# Fitting a nanobody to rice ATG8D

How does a binder cover greasy side chains when charged groups and exposed backbone lie right beside them? Burying nonpolar surface is usually favorable, but polar groups that lose their water need new partners. This site on rice autophagy-related protein 8D (ATG8D) poses that problem across a strand edge and its neighboring helices.

Target sequence: MKPRPFKEEFTLEERAKESAAMIASYPDRIPVIVEKFSRSNLPEMEKRKYLVPCNMPVGQFIFILRSRLHLSPGTALFVFVNNTLPQTAQLMGSVYESYKDEGDGFLYLCYSSEKTFG

Starting nanobody: EVQLVESGGGLVQPGGSLRLSCAASRFTFSIAYMYWVRQAPGKGLEWVSEISPDGGSTKYPDSVKGRFTISRDNAKNTLYLQMNSLRPEDTAVYYCAALLEFKGLSGFVVLSAYRGQGTLVTVSS

Predicted complex (target, then binder):
Amino acid sequence: MKPRPFKEEFTLEERAKESAAMIASYPDRIPVIVEKFSRSNLPEMEKRKYLVPCNMPVGQFIFILRSRLHLSPGTALFVFVNNTLPQTAQLMGSVYESYKDEGDGFLYLCYSSEKTFG
Amino acid sequence: EVQLVESGGGLVQPGGSLRLSCAASRFTFSIAYMYWVRQAPGKGLEWVSEISPDGGSTKYPDSVKGRFTISRDNAKNTLYLQMNSLRPEDTAVYYCAALLEFKGLSGFVVLSAYRGQGTLVTVSS
């Protein structure tokens, strides 16, 4: 069964409260929601909620996601924020400050087997 | 604080071999996934190899598979990378990295990542 999008499953107030609590408990980390692009044939992520070190490069986080998805080395994986591919050398903390949801405080990442989002 | 110190880098001709070491301390080495990552001049970080905590599972990208071998000695808290058949495109700073995952509050996966200062490998004739 395909899980509902995080924003559809929880209210804004619930999400905002949760992100704030996580930032307070884990101050050197950012709260990230990772979800599959609905039309992609990649596996569903077993866990979608992550606390990611601010100083982790995007490329390292993508590698972690590949490992958790059990992808073979030849399988394409593209990770998007706001329909944009972040640079792999960019830090996750920088991506968070630029792209976090101002209403609920989470960073939303979408993954796909295809480089284009539309 | 976690400490990872790489050694064994240097200048080598194409087709040559090097063995990198990473001395780990101040964390429980035997429960960590360990990695080698590299950064070529002007490029981002590239995953080079992964080894599970007990050493039973190893993974490599196609670019190094068959040429590089990751291993660990949990009794000595040391990670290794044997690099054979080296090519100019393998030139990079190589970093030892550790990933610890913890179950956080409310079902979050809490990631902790550590990386050493790196050792330079130059493959040139």

Every structure here, and every gain, loss or tie, is computed rather than measured. Each candidate mutates the baseline, the best design so far. Residues are numbered sequentially along each chain, without an antibody numbering scheme.

## 1. What does F108N do?

In the binder's CDR3 loop, F108 nestles among target E18, M22, K49, Y50, L51 and F106.

Result: The mutation is predicted to weaken binding greatly and is dropped. No reliable pose emerges. A small, polar asparagine probably cannot fill a pocket with so much nonpolar lining.

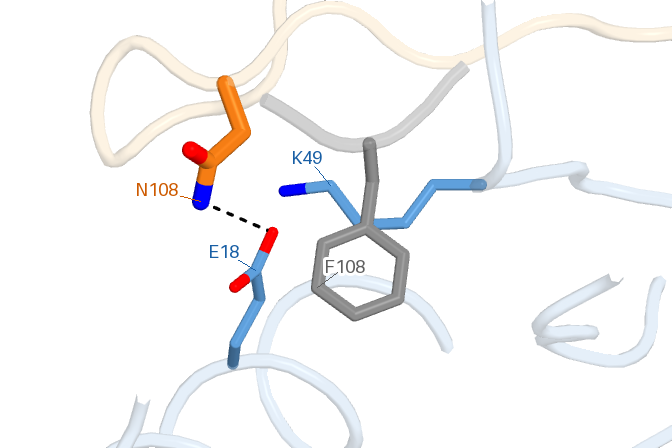
F108N near target E18 and K49, with the old side chain overlaid in gray, the new one in orange and target residues in blue. Dashes in these pictures mark polar contacts in a single prediction; the text follows the consensus of the predictions, so the two can differ.

## 2. How does F108P/V110P fare?

Prolines replace both the binder's F108 and its CDR3 neighbor V110, which touches target Y26, R29 and L51.

Result: Predicted binding diminishes sharply, so the baseline stays. Again the pose is uncertain. Ring loss and backbone distortion are both plausible causes, and the two mutations cannot be judged separately.

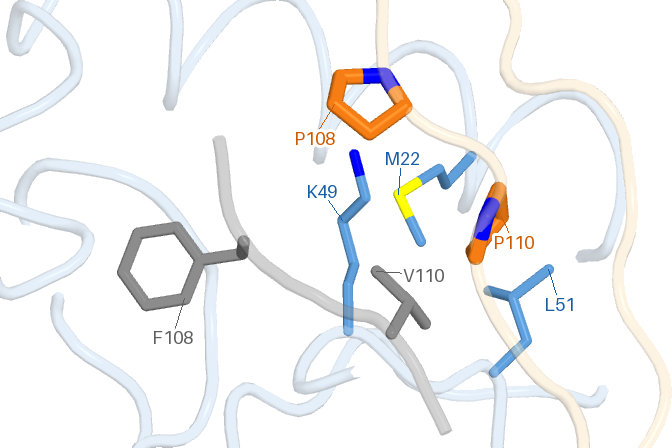
F108P/V110P, old binder overlaid on new, with target M22, K49 and L51.

## 3. What comes of V109D/A113L?

In CDR3, V109 rests against target K47 and Y50 and pairs its backbone with K49 and L51. Binder A113 only grazes target P53, M56 and Q60.

Result: Predicted binding is essentially unchanged, and neither mutation is kept. D109 preserves valine's contacts, while L113 meets target M56 and Q60. Position 109 may be tolerant because its hydrogen bonds come from the backbone.

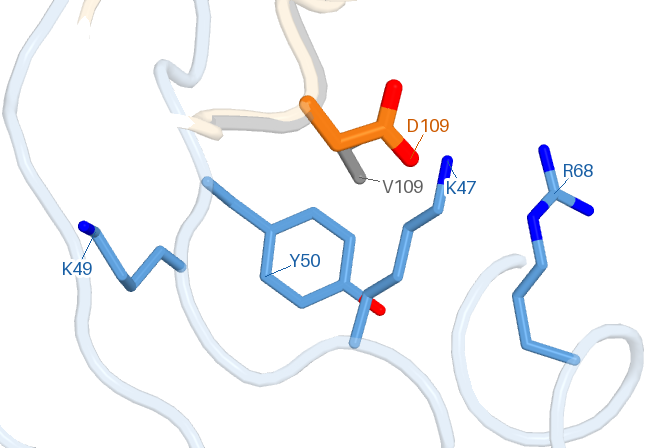
V109D with target K47, K49, Y50 and R68.

## 4. What happens with E50T?

The binder's E50, in CDR2, lies against target F63 and hydrogen-bonds to S67 on the same helix.

Result: E50T is predicted to strengthen binding and enters the baseline. Threonine still touches F63 and now hydrogen-bonds to target Q60. Binder Y33 gains contact with target F63 and I64, while binder W47 trades F63 for target P57. Removing a charge beside an aromatic ring probably helps this face settle.

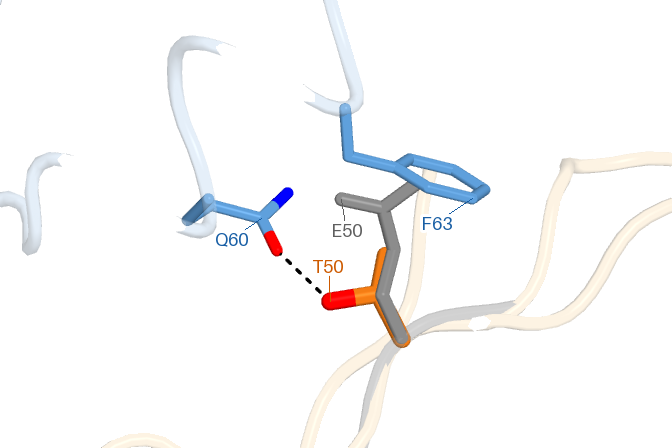
E50T, old binder overlaid on new, with target Q60 and F63.

## 5. What is the effect of F108W?

Tryptophan enlarges the binder ring that sits between target helix residues E18 and M22 and the strand carrying K49 to L51.

Result: A slight boost in binding is predicted, and W108 is carried forward. It retains phenylalanine's partners, reaches target P31 and hydrogen-bonds to E18. Fuller packing and the indole NH may explain the gain, though a few contacts disappear elsewhere, including binder S106's hydrogen bond to target K49.

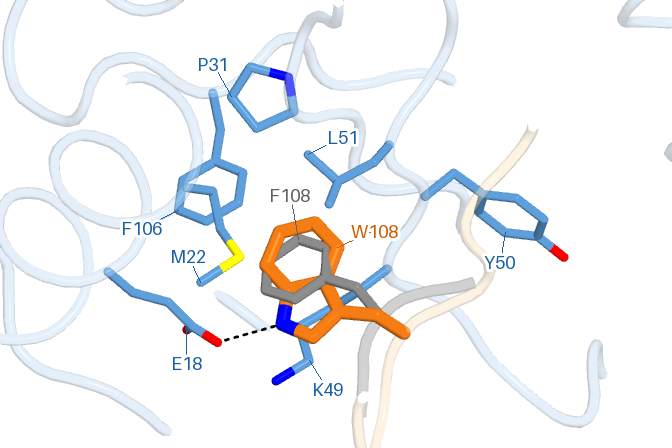
F108W among target E18, M22, P31, K49, Y50, L51 and F106.

## 6. How does S52G/W108F compare?

CDR2's S52, which touches target F63, loses its side chain. Binder W108, hydrogen-bonded to target E18, returns to phenylalanine.

Result: Modelled binding stays about level, and the baseline stands. G52 only brushes F63, and F108 gives up the E18 hydrogen bond and target P31. Restored contacts, such as binder S106's bond to target K49, may compensate.

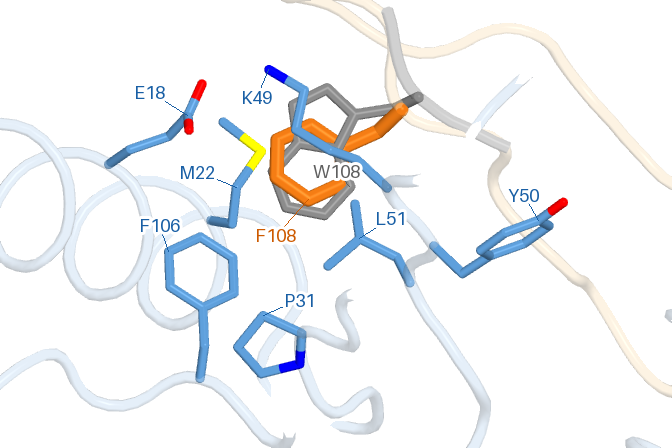
W108F among target E18, M22, P31, K49, Y50, L51 and F106.

## 7. What does T50Y do?

A much larger side chain replaces binder T50, which hydrogen-bonds to target Q60 and touches F63.

Result: Little change in binding is predicted, so threonine remains. The tyrosine lies along target G59, Q60 and F63 and hydrogen-bonds to Q60's backbone, while binder framework residues V37 and W47 lose target P57. Two very different sizes apparently fit, perhaps because both residues are neutral and engage Q60.

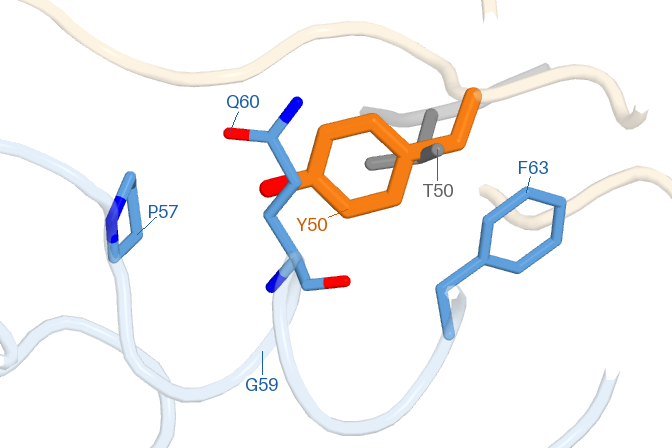
T50Y with target P57, G59, Q60 and F63.

## 8. What comes of Y35H/L111G?

CDR1's Y35 touches target Q60. CDR3's L111 tucks against target P53, M56 and F61, and its backbone hydrogen-bonds to R29 and L51.

Result: The pair is predicted to diminish binding severely and is discarded. There is no dependable pose to inspect. Glycine probably leaves a hydrophobic hollow empty and loosens the strand, although Y35H may contribute too.

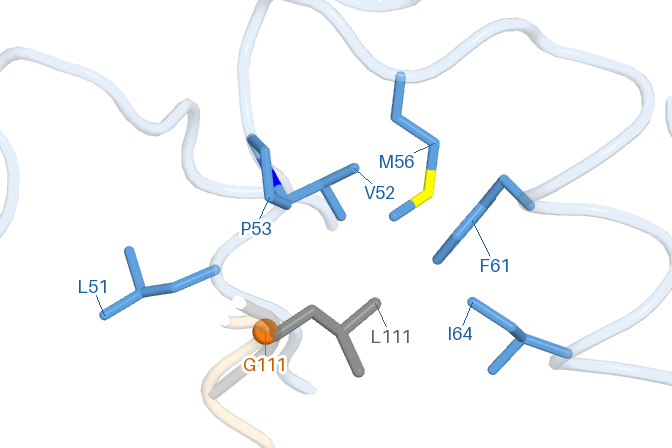
L111G with target L51, V52, P53, M56, F61 and I64.

## 9. How does S52V fare?

Binder S52, next to target F63, becomes a branched, nonpolar valine.

Result: This candidate is predicted to weaken binding, so serine stays. Valine still touches F63, but binder V37, L105 and L111 lose target P57, Y26 and M56, respectively. The local contact offers no explanation, though added bulk might nudge the wider interface.

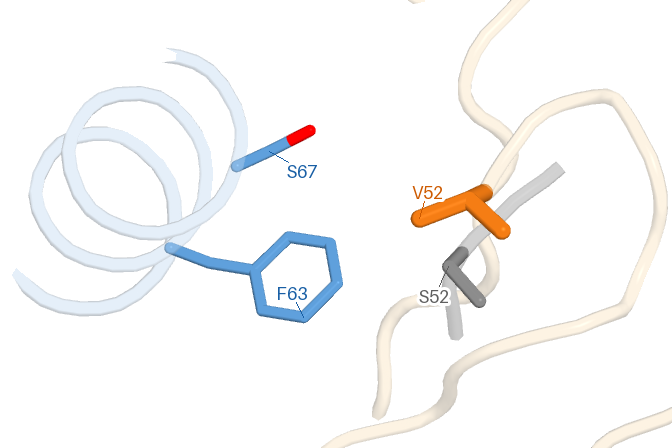
S52V with target F63 and S67.

## 10. What happens with T50E?

Binder T50, partnered with target Q60 and F63, reverts to glutamate, now with W108 present.

Result: Binding is predicted to weaken greatly, and T50 is retained. Glutamate touches F63 without bonding to Q60, and binder Y33 loses its packing against target F63 and I64. Since threonine and tyrosine both serve here, a poorly compensated charge is the likely problem.

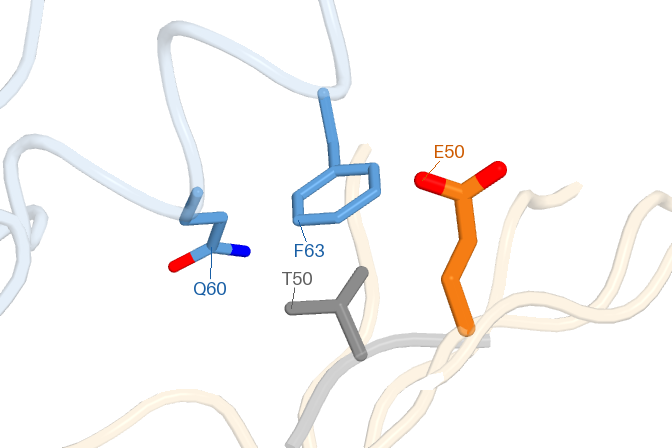
T50E with target Q60 and F63.

## 11. What is the effect of A113W?

In the current baseline, CDR3's A113 sets its methyl group against target P53.

Result: Tryptophan is predicted to diminish binding and is not adopted. It reaches target M56 and Q60, but the pose shifts, and binder Y33 loses its packing on target F63 and I64 and its hydrogen bond to S67. Leucine was tolerated alongside V109D, so the still larger ring may exceed the available room.

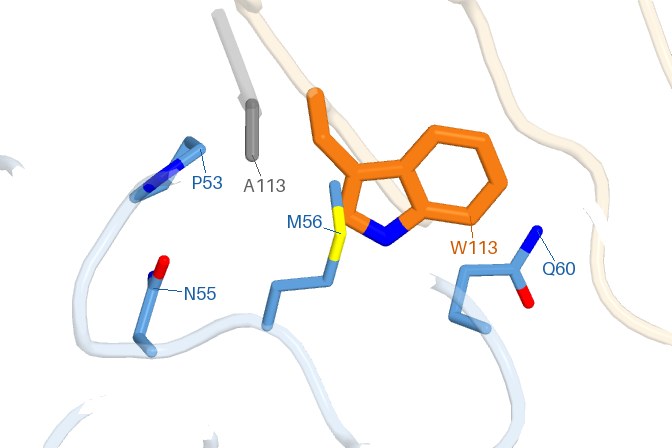
A113W with target P53, N55, M56 and Q60.

## 12. How does V110I/A113S compare?

Binder V110, now touching target R29 and L51, grows by one carbon. Binder A113, beside target P53, gains a hydroxyl.

Result: Together they are predicted to strengthen binding slightly, and both join the baseline. I110 additionally reaches target Y26, S113 only skims P53 and N55, and binder S106 regains its bond to target K49. Isoleucine's reach is a plausible contributor, but neither mutation is tested alone.

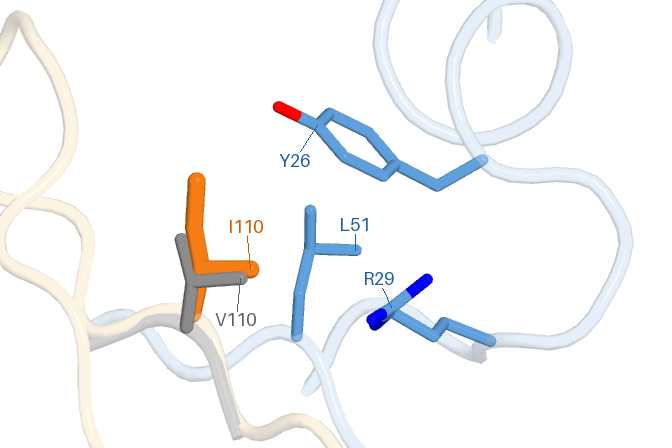
V110I with target Y26, R29 and L51.

## 13. What does W108P do?

Proline replaces binder W108, which hydrogen-bonds to target E18 and fills the pocket lined by M22, P31, K49, Y50, L51 and F106.

Result: Predicted binding weakens drastically, leaving the baseline in place. Proline touches only M22, K49 and L51. As with asparagine, an underfilled pocket is the probable cause.

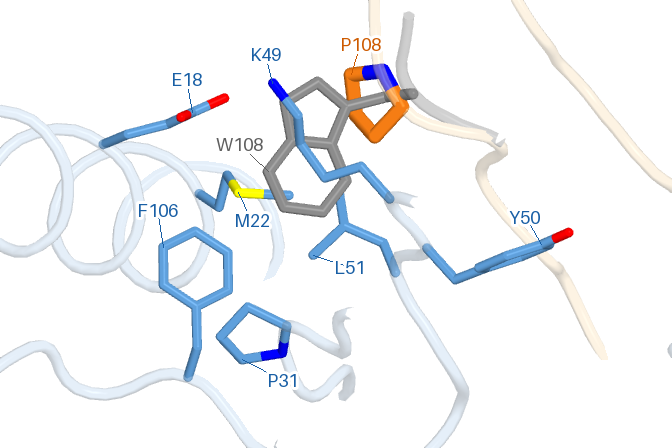
W108P among target E18, M22, P31, K49, Y50, L51 and F106.

## 14. What happens with W108F alone?

Binder W108, whose partners include target E18 and P31, becomes phenylalanine with S52 left intact.

Result: The swap is predicted to diminish binding, so tryptophan stays. Phenylalanine keeps most pocket contacts but loses P31 and the E18 hydrogen bond, which suggests that these give tryptophan its edge. The tie in candidate 6 involves a second mutation and an earlier baseline, so the margin may depend on context.

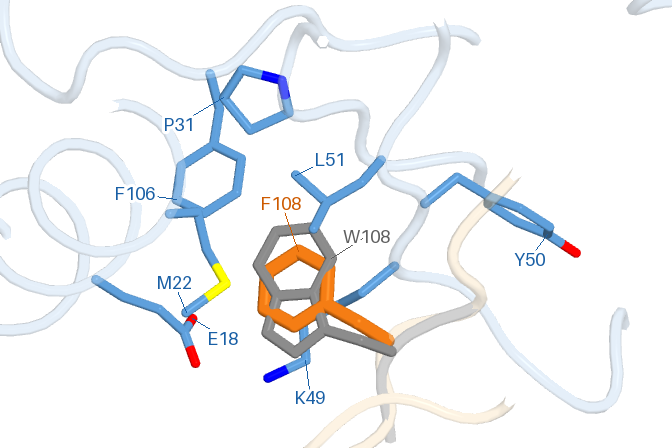
W108F among target E18, M22, P31, K49, Y50, L51 and F106.

## What this target wants

The best design is candidate 12, carrying E50T/F108W/V110I/A113S. It is predicted to bind far more strongly than the starting nanobody, with a confidently modelled interface.

Final sequence: EVQLVESGGGLVQPGGSLRLSCAASRFTFSIAYMYWVRQAPGKGLEWVSTISPDGGSTKYPDSVKGRFTISRDNAKNTLYLQMNSLRPEDTAVYYCAALLEFKGLSGWVILSSYRGQGTLVTVSS

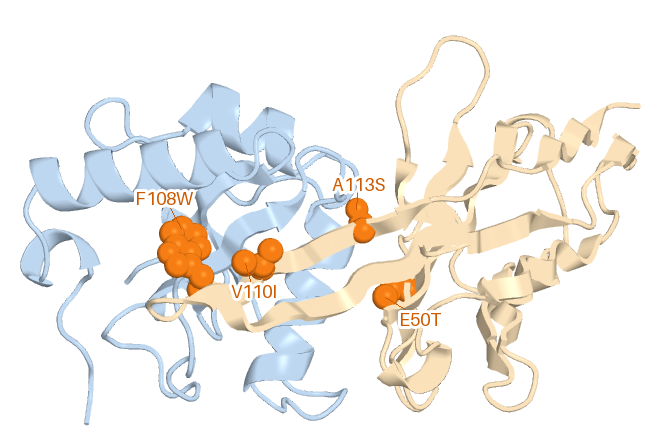
The final complex, with the target in pale blue, the binder in pale orange and the E50T/F108W/V110I/A113S side chains as orange spheres.

The predictions favor a CDR3 that runs along the target's strand, with the backbones of binder 109 and 111 pairing to target K49 and L51. Binder 108 needs a large aromatic, preferably tryptophan, which can also bond to target E18. Leucine suits 111, isoleucine or valine suits 110, and 109 appears more forgiving. Around this core, binder E101 forms a salt bridge with target R68 and binder S112 hydrogen-bonds to target R29, though neither is tested by mutation.

Against the target helix bearing Q60 and F63, the models prefer a neutral hydrogen-bonding residue at binder 50, a small residue at 52, and Y33 packed close. They disfavor glutamate at 50, valine at 52, asparagine or proline at 108, and tryptophan at 113. Proline at 110, glycine at 111 and histidine at 35 also warrant caution, although each appears only in a double mutant.